The target is a bacterial Fido domain-containing protein. Its binding site is a mostly helical surface where hydrophobic side chains lie among charged ones.

Target sequence: MIDKYNLSTRENMFLAKKRLVENIYYTAKIEGVNITFPQTKTILEGLSVSNLDMDDVQKILNLRNAWRYTLNNMEAPFHLDFVKKINEFVAYNESIDWGVLRNGNVGVSGVEYQPTIPVESEVLAEMENIMNISCVTERALTYMLWAMRKQLFWDGNKRTSIISANKILISHGKGVVTIEEKNLGEFNERLSKFYETNDYRHIINFLYDNCVFGIDYIG

Starting binder, a 63-residue minibinder: DLEDYLAFQKELDDVFKLIITALRSGVPSEYLEDIFDDVDNLEEKTVDEAKEKLKEAIEEANQ

Predicted starting complex, target first:
């Protein structure tokens, strides 16, 4: 796997800012939020929308706050503490706790796989192994998938994993990752198989080919 | 409507490409962030003004 894009961190931050509303929208759709793009934009502008559950509105605002934190802290190293902070924003008021490794069991809907309770020393060791992947795009996508399957938190694991993968990409100028609505069905199918098998090959290639965006601006 | 949104996003792509060119020409990122923030929810006229400011900044940086 090779990197698709080569931007500076600052250039990549502008790309992420430009795509922010749609990235929030697409991530909400992954979580099954019944929202349109105009409703998402209206909420993010600070206006009310009718016919939305307050929990769904909270998810949109939490995603905005997590993205703002992430973009405002691009110079900070990618570390477990950063990921915990992303989850603190993402899952605020949604679950038993947020911004901390879970200390109880969770399930993954639609599959028999049960993730073990995370142990911080093991999480740190696994993250270090992933951070040694030389291709930044492969590193980010591997982290995203590992974190989704590991289920580090009580809630918000998909959202946190996607934003964390973007922290890796943006800080190295390698684009952004977004699962667009048109790809959601195939993503969920491949994700379910990945949860059961721990086989990265089919889902990581799908993400690489269809879900990594940037600018081929060579000047 | 959706068509108007997509057309506006395409115009923002042009502004974004000019921002990249300006960054690579040495224009301070703070100035470019101000221009970008001005266009985020803006009318077509403001997009054209942003493009002109960016082109001028690029030209000055390349002198």
């Amino acid at each position: 796997m090779i990197d698709k894009y080569n931007l500076s961190t600052r250039e990549n931050m502008f790309l992420a800012k430009k795509r922010l509303v749609e990235n929030i929208y697409y991530t909400a759709k992954i979580e099954g939020v019944n929202i349109t793009f105009p409703q998402t934009k209206t909420i993010l502008e600070g206006l009310s929308v009718s016919n939305l559950d307050m929990d769904d509105v909270q998810k949109i605002l939490n995603l905005r706050n997590a993205w703002r934190y992430t973009l405002n802290n691009m110079e900070a190293p990618f570390h477990l503490d950063f990921v915990k902070k992303i989850n603190e924003f993402v899952a605020y008021n949604e679950s038993i706790d947020w911004g901390v490794l879970r200390n109880g069991n969770v399930g993954v809907s639609g599959v028999e796989y049960q993730p073990t309770i995370p142990v911080e020393s093991e999480v740190l060791a696994e993250m270090e192994n992933i951070m040694n992947i030389s291709c930044v795009t492969e590193r980010a996508l591997t982290y995203m998938l590992w974190a989704m399957r590991k289920q580090l938190f009580w809630d918000g694991n998909k959202r946190t994993s996607i934003i964390s993968a973007n922290k890796i990409l943006i800080s190295h100028g390698k684009g952004v990752v977004t699962i667009e609505e048109k790809n959601l069905g195939e993503f969920n199918e491949r994700l379910s198989k990945f949860y059961e098998t721990n086989d990265y090959r089919h889902i990581i290639n799908f993400l690489y080919d269809n879900c990594v965006f940037g600018i081929d601006y060579i000047g | 409507d959706l068509e108007d949104y997509l057309a506006f996003q395409k115009e923002l792509d042009d502004v974004f490409k000019l921002i990249i060119t300006a960054l690579r020409s040495g224009v301070p990122s703070e100035y470019l962030e101000d221009i970008f923030d001005d266009v985020d929810n803006l009318e077509e006229k403001t997009v054209d003004e942003a493009k002109e400011k960016l082109k001028e900044a690029i030209e000055e940086a390349n002198q």

The binder's first two helices face the target's Phe14 and nearby Arg10, Glu11, Lys17 and Lys18, reaching along to Phe37. All structures and outcomes here are computed, and none has been checked by experiment. Each mutant is compared with its parent, the best design so far.

Phe36His with Val47Ile probably leaves the binder holding the target less tightly. The parent's Phe36 rests against target Phe14, Lys17 and Lys18, while Val47 has no lasting contact. The mutant has no reliable pose, but polar histidine may be a poor substitute on that greasy patch.

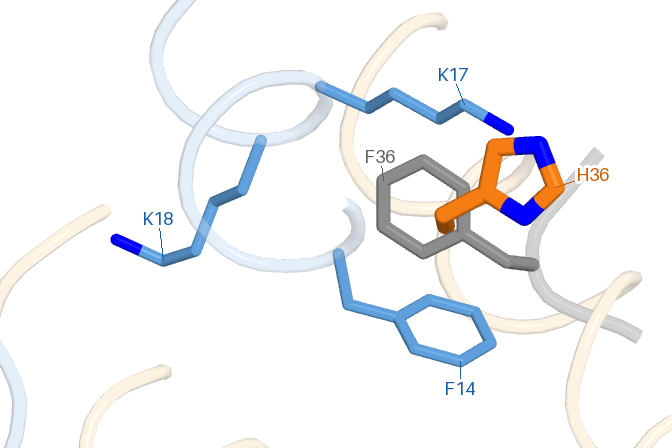
Phe36His by target Phe14, Lys17 and Lys18, with the old side chain gray, the new orange and the target blue. In every panel, a dashed line is a polar contact in that particular model; only those that persist from model to model count as bonds in the text.

For Phe16His with Asn41Gln, the predicted consequence is a loss in binding. Binder Phe16 had nestled among target Phe14, Leu15, Lys18 and Ile215, and Asn41 had hydrogen-bonded to target Lys41. The mutant cannot be placed confidently, so lost hydrophobic packing is only a plausible cause.

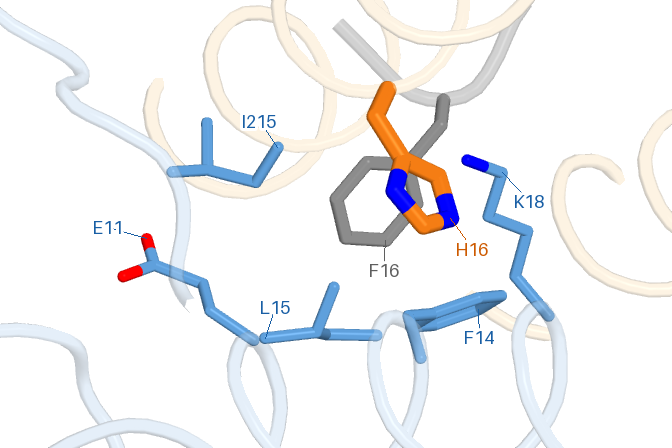
Phe16His with target Phe14, Leu15, Lys18 and Ile215.

Carrying Leu12Ile and Leu23Val, the binder is predicted to bind far worse, and its pose is uncertain. Leu12 only grazed target Lys18, but Leu23 lay against target Arg10, Glu11 and Phe14. Valine may be too short to reach them, and both new residues are beta-branched, which helices tend to disfavor.

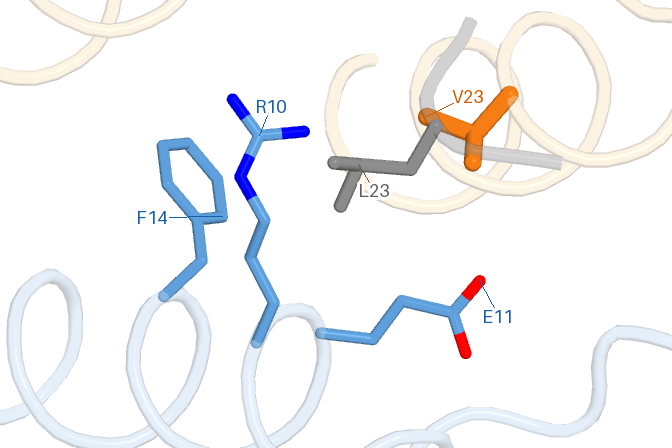
Leu23Val with target Arg10, Glu11 and Phe14.

Ser29His with Asp40Tyr probably tightens binding, and this mutant becomes the parent. His29 keeps serine's contact with target Arg10 and adds a hydrogen bond. Tyr40 reaches target Val21, where aspartate had no steady partner, and binder Glu43 gains a salt bridge to target Lys41. Either larger side chain could be responsible.

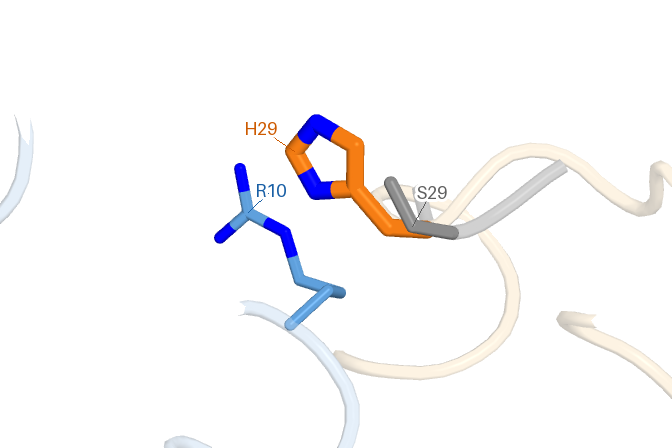
Ser29His beside target Arg10.

Leu2Met with Asp14Pro brings a predicted gain, and both are kept. Binder position 2 loses its packing on target Phe37, and position 14 has no steady contact before or after. Binder Asp1, however, now engages target Tyr25, Thr36 and the Phe37 backbone. The edited residues' own contacts do not explain the gain.

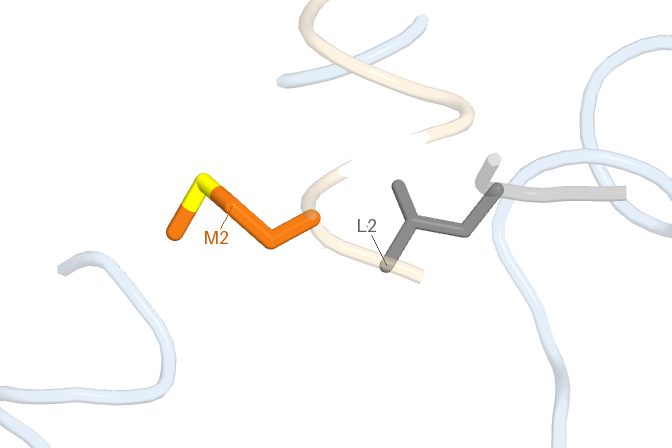
Leu2Met, with the old binder laid onto the new pose and no target residue close enough to draw.

With Asp13Gly and Asn41Tyr, the binder is expected to bind worse. Glycine gives up Asp13's salt bridge to target Lys18 and may loosen the helix, while Tyr41, like the asparagine, only brushes target Glu45. The binder's Asp1 contacts also disappear.

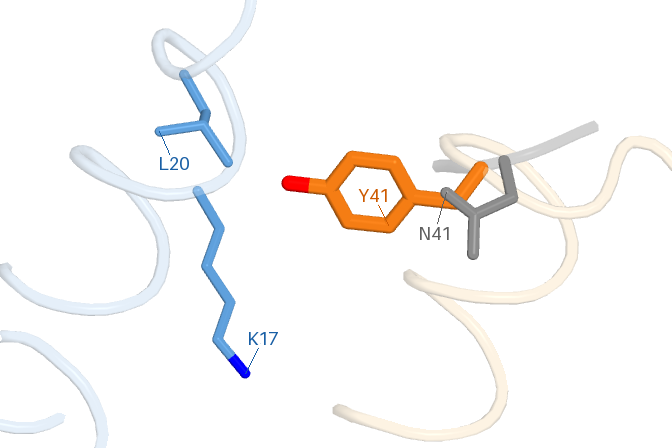
Asn41Tyr with target Lys17 and Leu20.

Gln9His with Glu33Ala probably weakens binding greatly. His9 loses glutamine's hydrogen bonds to target Lys18 and Glu22. Ala33 still touches target Phe14 but cannot replace the salt bridge to Arg10, and the binder's Asp1 lets go again. Polar links vanish at both positions, so the blame cannot be divided.

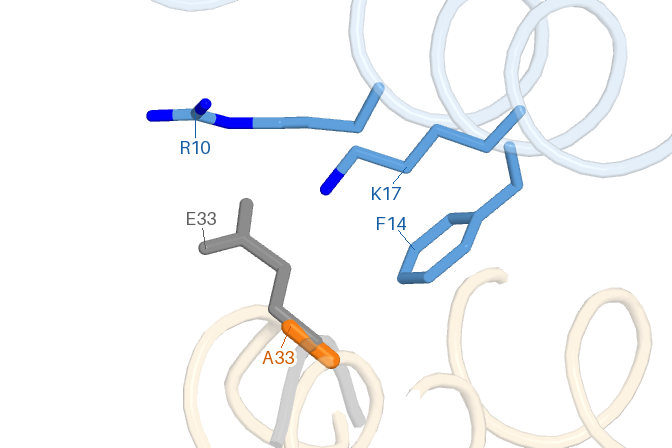
Glu33Ala with target Arg10, Phe14 and Lys17.

The predicted consequence of Phe16Tyr, Arg24Tyr and Phe36Leu is a large loss, with no dependable pose. The edits add a hydroxyl at binder Phe16's largely hydrophobic seat, remove the charge that paired with target Glu11, and take a ring away from target Phe14. Any of these could be costly.

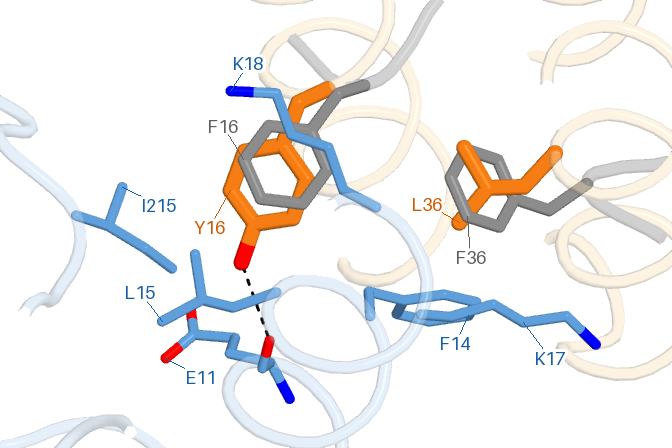
Phe16Tyr and Phe36Leu with target Phe14, Leu15, Lys17, Lys18 and Ile215.

Carrying Lys17Ala, Glu33Asp and Lys53Ile, the binder is predicted to bind better, making this the new parent. The shorter Asp33 stays against target Phe14 and trades the salt bridge with Arg10 for one with target Lys17. Binder position 17 remains marginal, and 53 stays off the interface. The pose shifts, bringing binder Met2 onto target Tyr25 and Phe37 as Asp1 disengages. An acid at 33 seems able to use either basic neighbor.

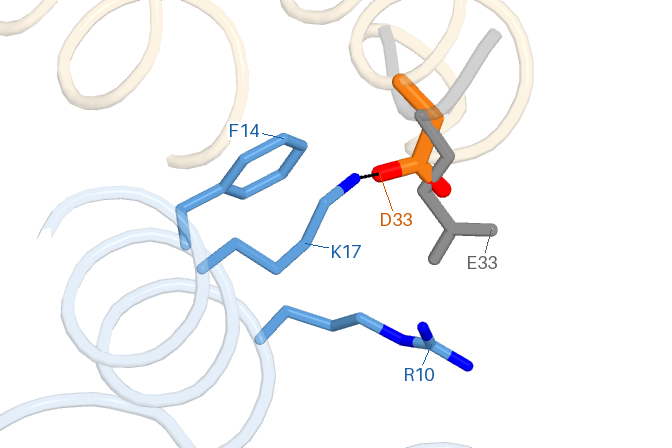
Glu33Asp with target Arg10, Phe14 and Lys17.

Gln9Tyr with Tyr40Gln probably loosens binding, even though both new residues form hydrogen bonds: Tyr9 to target Glu22, and Gln40 to the target's Lys17 backbone. Gln9 was by now scarcely in contact, but Tyr40 lay on target Lys18. Losing that packing, and binder Met2's contact with target Tyr25, may outweigh the new bonds.

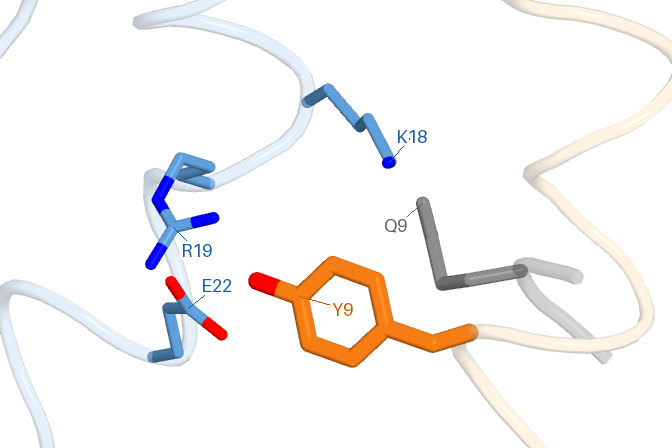
Gln9Tyr with target Lys18, Arg19 and Glu22.

For Met2Lys, Leu23Phe and Arg24Asn, the computed result is a large loss. Lys2 abandons methionine's contacts with target Tyr25, Tyr26 and Phe37, an aromatic cluster better suited to a nonpolar chain. Phe23 keeps target Arg10 and Glu11 but misses Phe14, and neutral Asn24 loses the salt bridge to Glu11. The pose also shifts, so no single edit can be blamed.

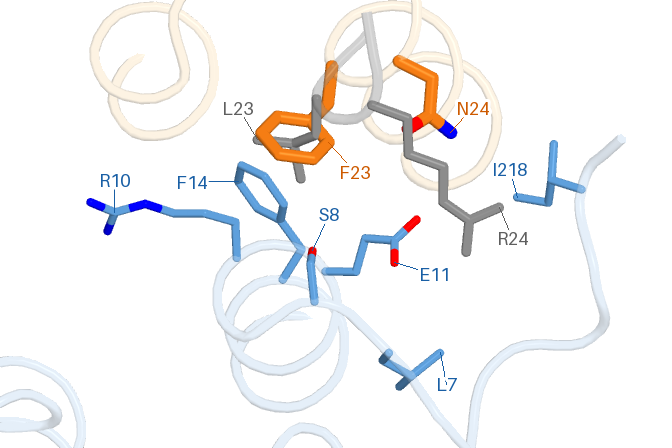
Leu23Phe and Arg24Asn with target Arg10, Glu11 and Phe14.

With Tyr5Gly and Ile19Leu, the binder is predicted to bind far worse. Leu19 meets target Phe14 as isoleucine did, but Gly5 has no side chain to replace tyrosine's packing on target Phe37 and Lys41. Binder Met2 and Phe36 also lose packing. The missing tyrosine is the likelier cause.

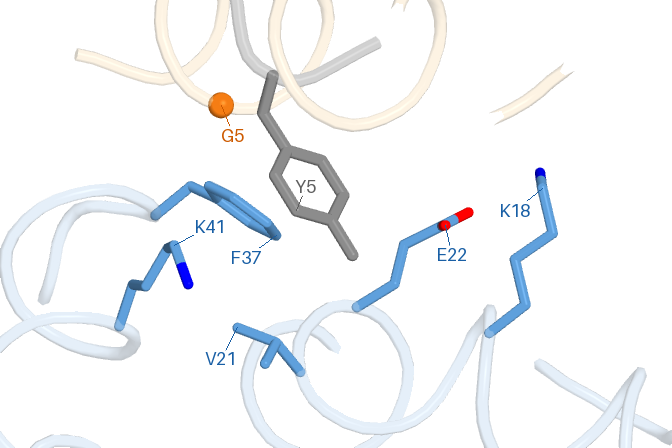
Tyr5Gly with target Glu22, Phe37 and Lys41.

Phe8Arg with Glu44Asp probably strengthens binding, and both edits pass into the parent. Neither binder position touches the target steadily before or after, so the contacts offer no explanation.

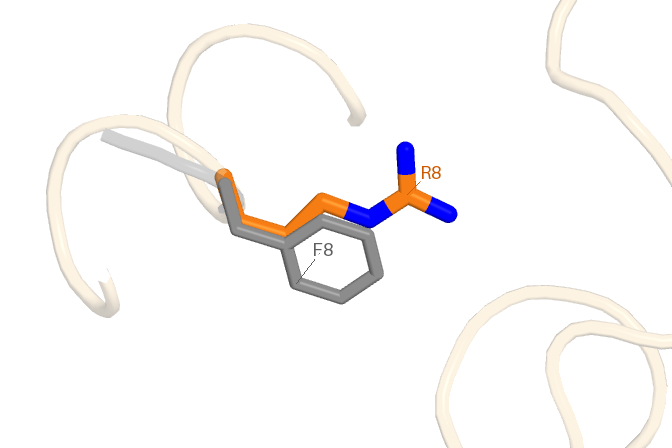
Phe8Arg, with no target residue near enough to draw.

Tyr5Ser with Tyr40His gives a large predicted loss. In this parent, Tyr5 lies against target Glu22 and Phe37 and hydrogen-bonds to Glu22; serine keeps only the Phe37 contact. His40 merely skims target Lys17, Lys18 and Val21, where tyrosine rested on Lys18. Both replacements may be too small.

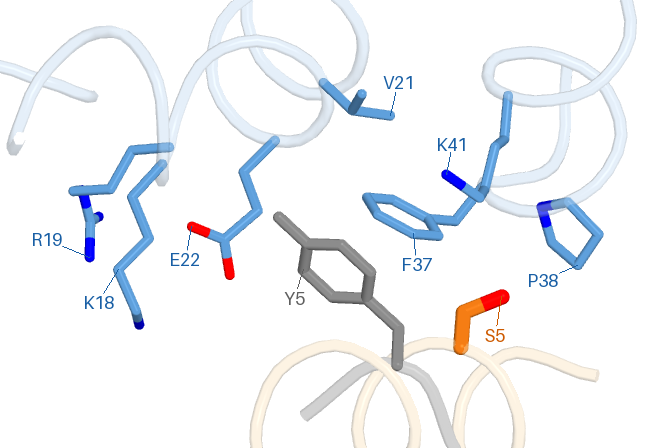
Tyr5Ser with target Glu22, Phe37 and Lys41.

Carrying Leu32Phe and Phe36Ile, the binder is expected to bind much worse. Both positions still touch target Phe14, but Ile36 no longer reaches target Lys17 and Lys18. A broad ring can cover the hydrocarbon stems of those lysines, which would fit the poor showing of histidine and leucine at 36, though each came with other edits.

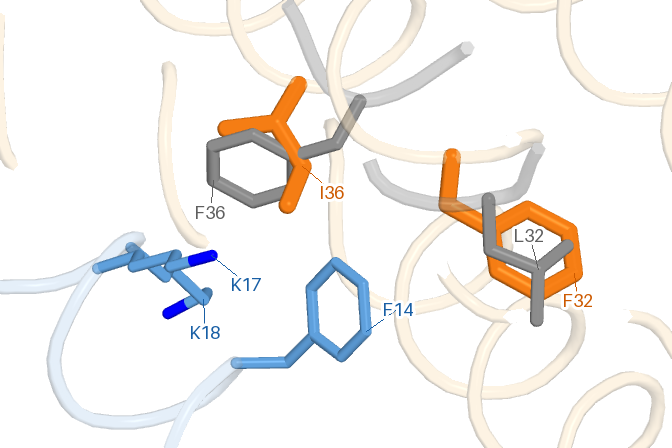
Phe36Ile and Leu32Phe with target Phe14, Lys17 and Lys18.

Tyr5Lys with Ala17Leu probably leaves binding far weaker. Lys5 gives up target Glu22 and Phe37 and lies against target Lys41, a like charge, while Leu17 only grazes target Ile215. As with glycine and serine, the inference is that position 5 benefits from tyrosine's ring and hydroxyl together.

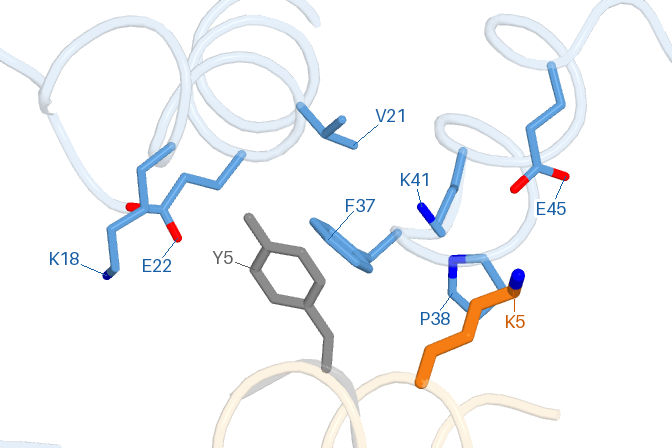
Tyr5Lys with target Glu22, Phe37 and Lys41.

The best design overall is the parent made by Phe8Arg and Glu44Asp, which also carries Leu2Met, Asp14Pro, Lys17Ala, Ser29His, Glu33Asp, Asp40Tyr and Lys53Ile. It has a confidently modelled interface and is predicted to bind far better than the start.

Final sequence: DMEDYLARQKELDPVFALIITALRSGVPHEYLDDIFDDVYNLEDKTVDEAKEILKEAIEEANQ

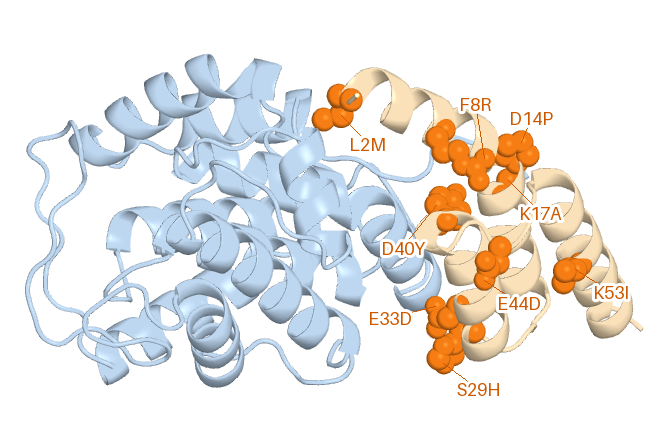
The final complex, with the target pale blue, the binder pale orange and side chains that differ from the start as orange spheres.

The predictions favor a hydrophobic cradle for target Phe14, built from binder Phe16, Ile19, Leu23, Leu32 and Phe36. Around it they favor matched charges: binder Asp13 with target Lys18, Arg24 with target Glu11, and an acid at 33 with target Lys17 or Arg10. Binder His29 hydrogen-bonds to that arginine. Farther along, they favor binder Tyr5 across target Glu22 and Phe37, Tyr40 over target Lys18, and nonpolar Met2 against the target's aromatic cluster.

Because the edits came in groups, each preference is an inference. The predictions weigh against replacing the binder's rings at 5, 16, 36 and 40 with smaller or more polar side chains, resizing Leu23, or removing the charges that form salt bridges.